Scientist: The surface this minibinder covers is a largely nonpolar helical patch, flanked by strands, on the transcriptional activator YeiL from Dorea longicatena.

The target is: MKQIKDKVKCERAIEKLELEKEFDTQNLEFQIYQYEKGELLCQPCNSDDRLQIVIEGTVNIYHIRDDGSKYFIAMNEGIYLLRDMEFMNPAPCIYFVEAVSPVTVAVLSLKKYRNVLKQDVKFMNLIASTLAAKLGIAANGESVSASLKDRTLNHLEDEKIVAKCGKGTYWLL

The 63-residue starting binder is: SFLDLVKSLAGKKLTLKELANALAELNAMIYQIIAAPDDEETKKEKKEVKEAIKEFLKKIKNQ

This is the structural model for those sequences.
């Protein structure tokens, strides 16, 4: 794992991907990290208090059973949000996230940003949308990758997975 | 249990935070349930859980 410290390069990567459009919060300080194939972005017993967004490359998400066998959960396709469950409810990671190519990740410190982001309506809509999509994928028993833009912003509105019934209120049926 | 949580959420009006929190709890539970090795008991539980998820998401979709 290597942090990219060139501020101009980091700002260009964030701007090119329009990542800041997913937030009402301004001037977010993203850190950019690069991972080599075979490195772990997440693993059980690691309580990194960070939000991670895969912006380039491919990761394999899996669980290891008590007998040591692997259960495949997902492989990302495009931009992919990690630690969305842990953002909502801080806990040690319960899964592995492994780089299967060179991977670039944009990171926000939750020590710094958790409380402000929980008040950020755009971001909270993204979180709910991502969690609902991941829940639906898990129910099919065959995990497939889902891009942040293809699955979370457009898919949930098109599929009407949640109903808006006023500012910040949703109808669960 | 997973099914109890899903049932308790049915028909409730939730804030965005409450919805996101409920979805996070359901996600945390589902991966351990569906990752369990298949035997007769776990196969039945997995089927019930997957059906409950599909019905839950369908109800949300059909506002």
């Amino acid at each position: 794992m290597k942090q990219i410290k060139d501020k101009v390069k980091c700002e260009r990567a964030i701007e090119k991907l329009e990542l800041e459009k997913e937030f009402d919060t301004q001037n977010l300080e993203f850190q950019i990290y690069q991972y080599e194939k075979g490195e772990l972005l997440c693993q059980p017993c690691n309580s990194d208090d960070r939000l991670q967004i895969v912006i380039e490359g491919t990761v394999n998400i899996y669980h290891i059973r008590d007998d040591g066998s692997k259960y495949f959960i997902a492989m990302n396709e495009g931009i992919y949000l990690l630690r969305d469950m842990e953002f909502m409810n801080p806990a040690p990671c319960i899964y592995f996230v492994e780089a299967v190519s060179p991977v670039t990740v944009a990171v926000l410190s939750l020590k710094k940003y958790r409380n402000v982001l929980k008040q950020d309506v755009k971001f909270m809509n993204l979180i709910a949308s991502t969690l609902a999509a991941k829940l639906g994928i898990a129910a099919n028993g065959e995990s497939v990758s889902a891009s942040l833009k293809d699955r979370t912003l457009n898919h949930l509105e098109d599929e009407k997975i949640v109903a808006k019934c006023g500012k910040g209120t949703y109808w669960l049926l | 249990s997973f099914l109890d949580l899903v049932k308790s959420l049915a028909g409730k009006k939730l804030t965005l935070k409450e919805l996101a929190n409920a979805l996070a709890e359901l996600n945390a539970m589902i991966y351990q349930i569906i990752a369990a090795p298949d035997d007769e008991e776990t196969k039945k539980e997995k089927k019930e859980v997957k059906e409950a998820i599909k019905e839950f998401l369908k109800k949300i979709k059909n506002q």

Colleague: The binder's second helix lies across that patch, while a short strand and its third helix meet the target's C-terminal end. All structures and outcomes here come from computation, with no assay behind them. Each variant is compared with the template, the best design so far.

Scientist: Is binding enhanced by Ile34Leu with Lys50Arg?

Colleague: Yes, predicted binding is enhanced, and this becomes the template. In the second helix, Leu34 keeps the contact with target Tyr71 and adds Ala138. In the third, Arg50 rests against target Ala139, as lysine did. Leucine's shape may fit better, but neither replacement can be credited alone.

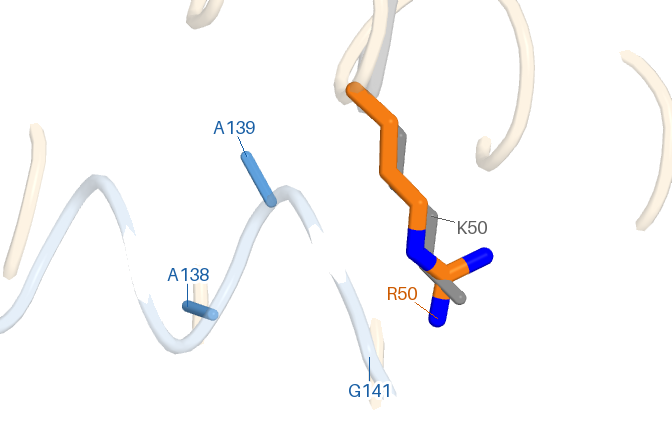
Lys50Arg, with the old side chain gray, the new one orange, and target Ala138, Ala139 and Gly141 blue. These views use one predicted model apiece and draw its polar contacts as dashes; the text goes by what most predictions agree on, which may be fewer bonds.

Scientist: Does Ile30Phe weaken the interaction?

Colleague: No, the modelled interaction tightens, and Phe30 joins the template. This second-helix position already touches target Leu135 and Ala138, and the ring also reaches Ala139, probably covering the nonpolar patch more fully. A few nearby contacts go, but in the distant binder strand, Gly11 and Lys12 gain backbone hydrogen bonds to target Leu173, and Lys13 settles against target Tyr170.

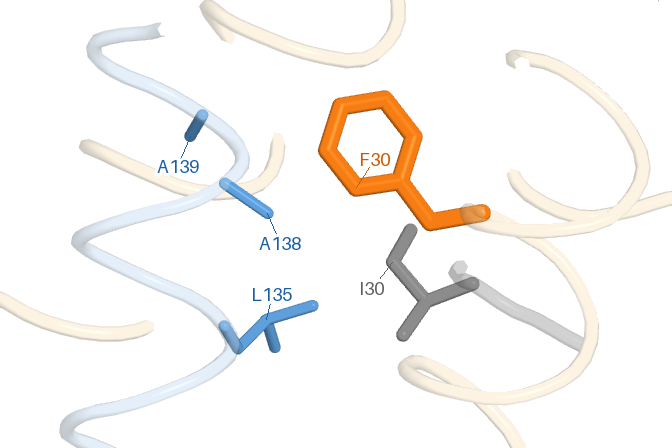
Ile30Phe with target Leu135, Ala138 and Ala139.

Scientist: Gain, loss or no change from Lys13Asn?

Colleague: A predicted loss. Asparagine gives up the contact with target Tyr170, and the strand loses its backbone bonds to target Trp171 and Leu173. Lysine's long carbon chain may suit the aromatic ring better than a short amide does.

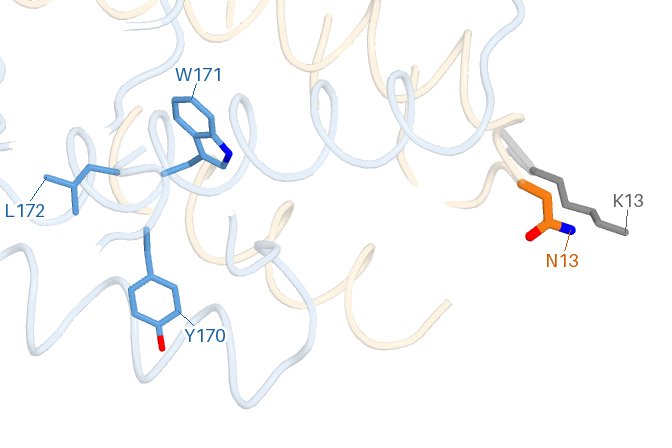
Lys13Asn with target Tyr170, Trp171 and Leu172.

Scientist: Is binding enhanced by Asn21Ser with Ala28Arg?

Colleague: No, predicted binding is diminished. In the second helix, Ser21 still hydrogen-bonds to target Asn89. Ala28 only grazes target Met85 and Ile94, whereas arginine leans on Ile94 and bonds to the Pro92 backbone. However, the strand contacts that arrived with Phe30 disappear.

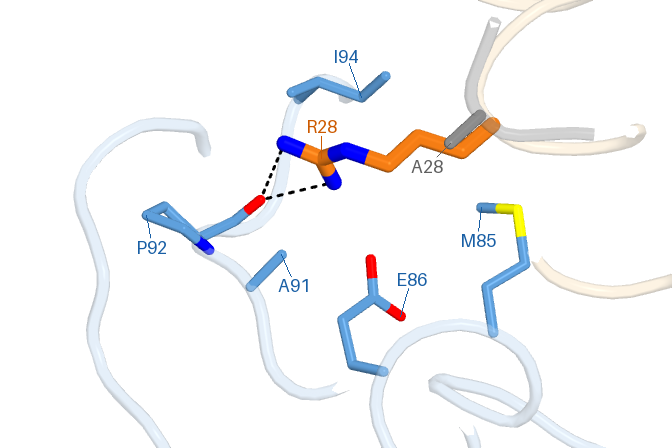
Ala28Arg with target Met85, Glu86, Pro92 and Ile94.

Scientist: Does Gln32Ile weaken the interaction?

Colleague: Yes, it greatly weakens the computed interaction. This second-helix glutamine has no stable target partner, and isoleucine merely brushes target Ile94. The same strand contacts vanish, but nothing local explains so large a drop.

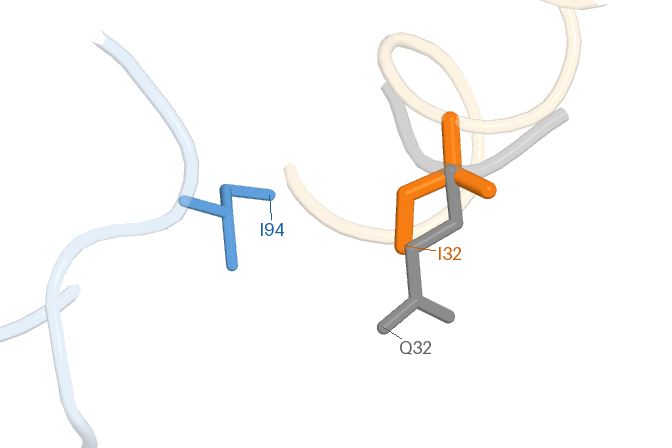
Gln32Ile with target Ile94.

Scientist: Gain, loss or no change from Asn21Ser alone?

Colleague: A loss in predicted binding. Both side chains hydrogen-bond to target Asn89, yet with serine, binder residues 11 to 13 again lose their contacts. Asparagine's longer reach may position the helix better.

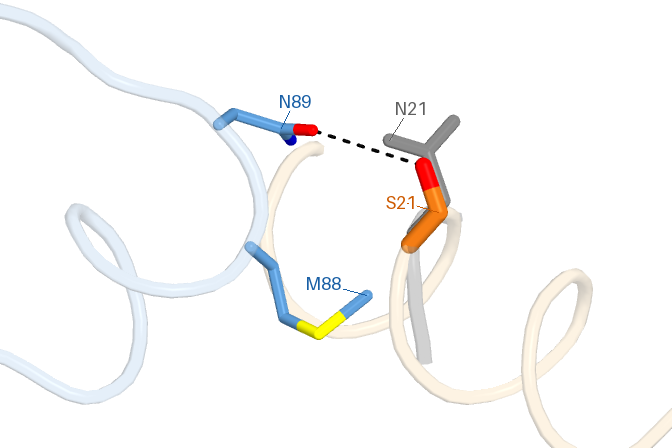
Asn21Ser with target Met88 and Asn89.

Scientist: Is binding enhanced by Leu14Tyr with Leu19Met?

Colleague: No, it is predicted to fall sharply. In the template, strand residue Leu14 touches target Leu173 and pairs with the Trp171 backbone, while Leu19 in the second helix lies against that tryptophan. Neither new residue holds a steady contact, suggesting that this nonpolar junction is sensitive to shape.

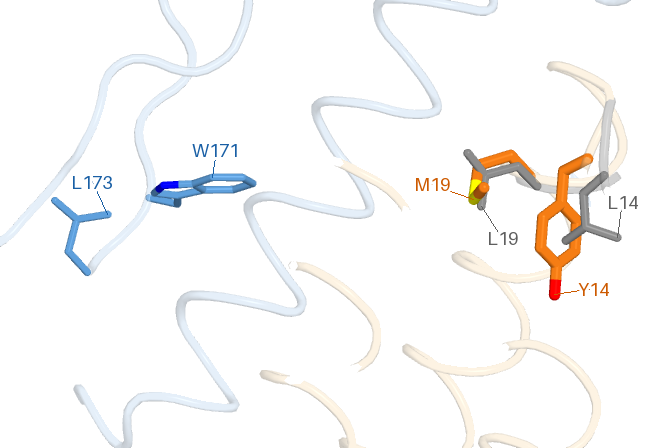
Leu14Tyr and Leu19Met with target Trp171 and Leu173.

Scientist: Does Ala10Val with Ala35Val weaken the interaction?

Colleague: Yes, the modelled interaction weakens. Loop position 10 loses its faint touch on target Leu173. At the second helix's end, Val35 trades a backbone bond with target Asp66 for one with Arg65, and meets His63. Binder Tyr31 shifts from target Met85 toward His63, and binder Leu14 and Leu16 lose some packing. Branched valine may fit poorly at either site.

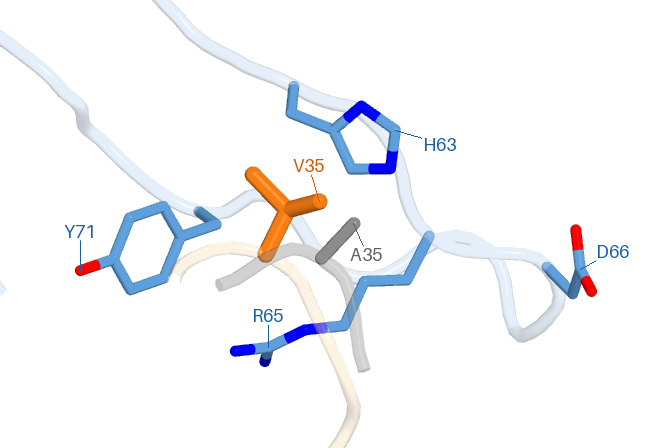
Ala35Val with target His63, Arg65, Asp66 and Tyr71.

Scientist: Gain, loss or no change from Ala28Arg alone?

Colleague: A computed loss. Where alanine hardly reaches the target, arginine forms a salt bridge with target Glu86, bonds to the Pro92 backbone and touches Ile94. Binder residues 11 to 13 lose their contacts, which may outweigh those additions.

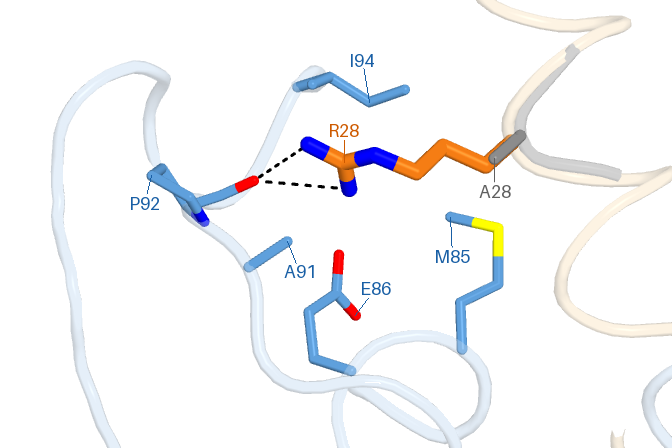
Ala28Arg with target Glu86, Pro92 and Ile94.

Scientist: Is binding enhanced by Gly11Phe?

Colleague: No, expected binding is greatly diminished. Glycine's backbone bond to target Leu173 goes, the ring finds no lasting partner, and the binder shifts, losing the neighbouring strand bonds. The pairing may need glycine's small size or backbone freedom.

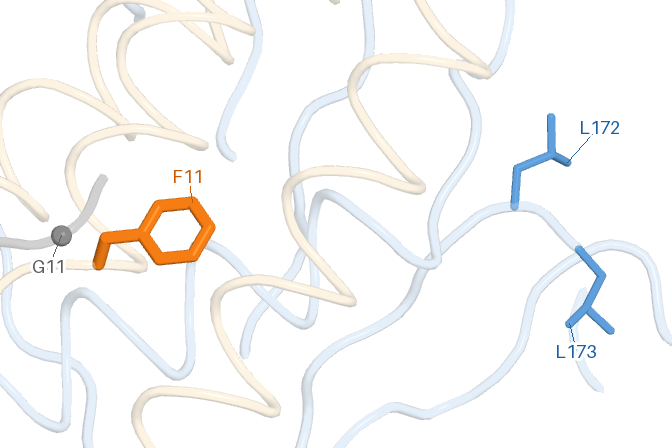
Gly11Phe with target Leu172 and Leu173.

Scientist: Does Leu14Glu with Pro37Arg weaken the interaction?

Colleague: Yes, severely, in the prediction. Glu14 loses leucine's hold on target Trp171 and Leu173, plausibly because a charge suits that nonpolar spot poorly. Binder loop residue Pro37 lies against target Asp66 and Asp67, while arginine forms a salt bridge with Asp67 but approaches the positive Arg65. Either replacement could contribute.

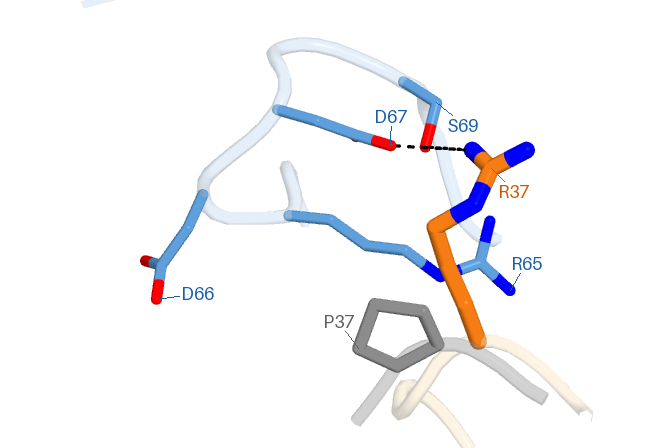
Pro37Arg with target Arg65, Asp66 and Asp67.

Scientist: Gain, loss or no change from Tyr31Gln?

Colleague: A large predicted loss. This second-helix tyrosine nestles among target Ile73, Met85 and Tyr95. Glutamine instead hydrogen-bonds to target His63, apparently a poor exchange for the ring's packing. Strand contacts are lost too.

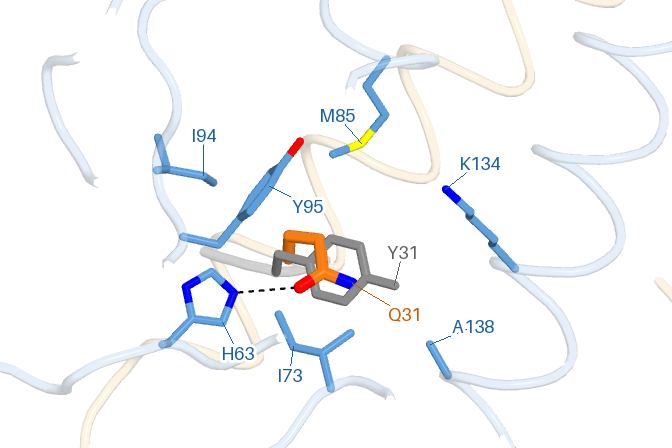
Tyr31Gln with target His63, Ile73, Met85 and Tyr95.

Scientist: Is binding enhanced by Leu14Val with Leu26Ile?

Colleague: No, modelled binding is much diminished. In the second helix, Ile26 retains leucine's contact with target Leu135. Val14 loses target Leu173 and pairs with Tyr170 instead of Trp171. That suggests a slipped strand, though the replacements' effects cannot be separated.

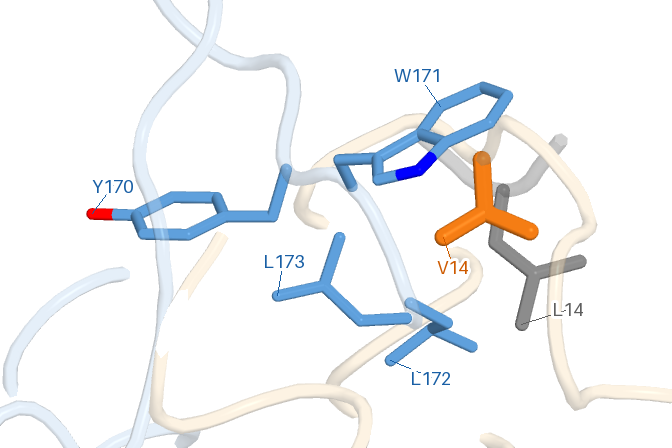
Leu14Val with target Tyr170, Trp171 and Leu173.

Scientist: Does Gly11Lys weaken the interaction?

Colleague: Yes, it is predicted to weaken it. Lysine finds no steady partner, and the strand's backbone bonds to target Leu173 and Trp171 disappear. Since phenylalanine also undoes this pairing, losing glycine seems to be the shared problem.

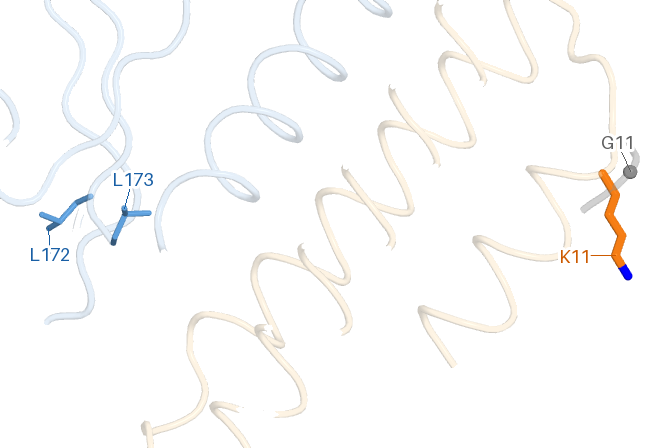
Gly11Lys with target Leu172 and Leu173.

Scientist: Gain, loss or no change from Lys12Trp with Tyr31Gln?

Colleague: A large computed loss. Trp12 loses lysine's backbone bond to target Leu173, and Gln31 keeps only target Ile73 of tyrosine's partners. Tyr31Gln is very costly alone, so tryptophan's share is unclear.

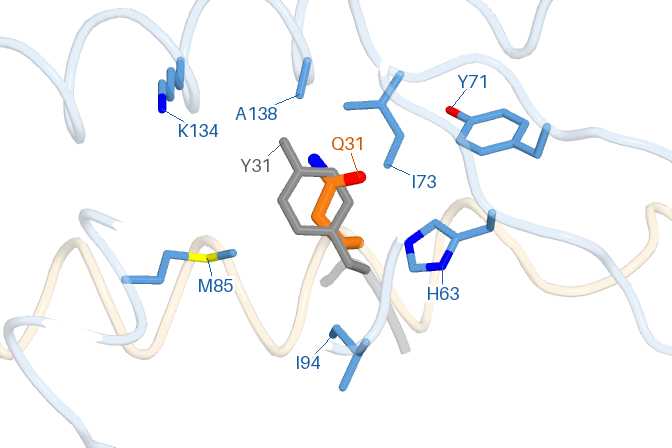
Tyr31Gln with target His63, Tyr71, Ile73 and Met85.

Scientist: Is binding enhanced by Leu57Arg?

Colleague: No, predicted binding drops steeply. This third-helix leucine sits against target Ala132, whereas arginine only skims target Gly136, Asn140, Ile161 and Leu172, and strand contacts go. A long, charged side chain probably cannot replace that compact nonpolar contact.

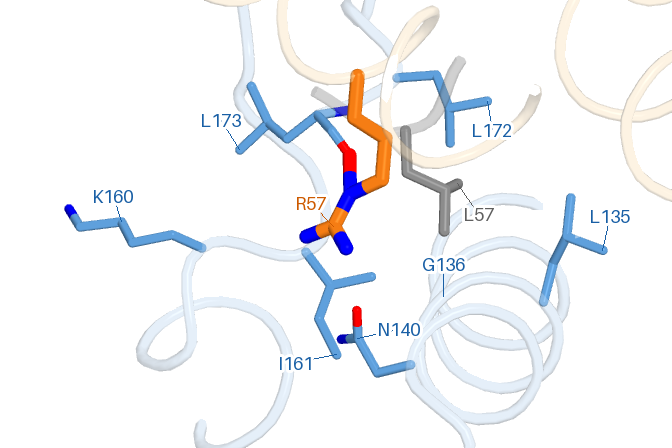
Leu57Arg with target Gly136, Asn140, Ile161 and Leu172.

Scientist: Which design comes out best?

Colleague: The template carrying Ile30Phe, Ile34Leu and Lys50Arg. It is predicted to bind far better than the start, with a confidently modelled interface.

Its sequence is: SFLDLVKSLAGKKLTLKELANALAELNAMFYQILAAPDDEETKKEKKEVREAIKEFLKKIKNQ

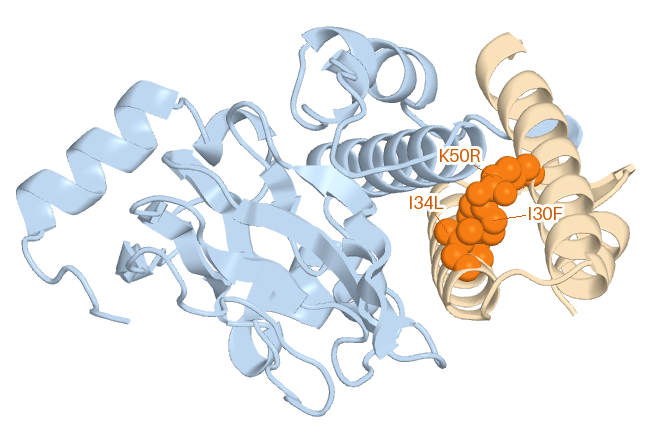
The final complex, with the target pale blue, the binder pale orange and side chains that differ from the start as orange spheres.

Scientist: What does this target want from a binder?

Colleague: The predictions favor a nonpolar second-helix face with aromatic rings: Phe30 over target Leu135, Ala138 and Ala139, and Tyr31 among target Ile73, Met85 and Tyr95. Binder Leu16, Leu23, Leu26 and, from the third helix, Leu57 extend that face, while Asn21 supplies a polar contact. Leu34 and Arg50 are supported only as a pair.

They also favor a binder strand paired with target Trp171 and Leu173, with glycine at 11, lysine at 13 and probably leucine at 14. Its contacts fade in most weaker variants, even after distant replacements, so their loss may be a symptom as well as a cause. The predictions argue against large side chains at 11, glutamine at 31, isoleucine at 32 and arginine at 28 or 57, and against assuming that a new salt bridge improves the whole interface.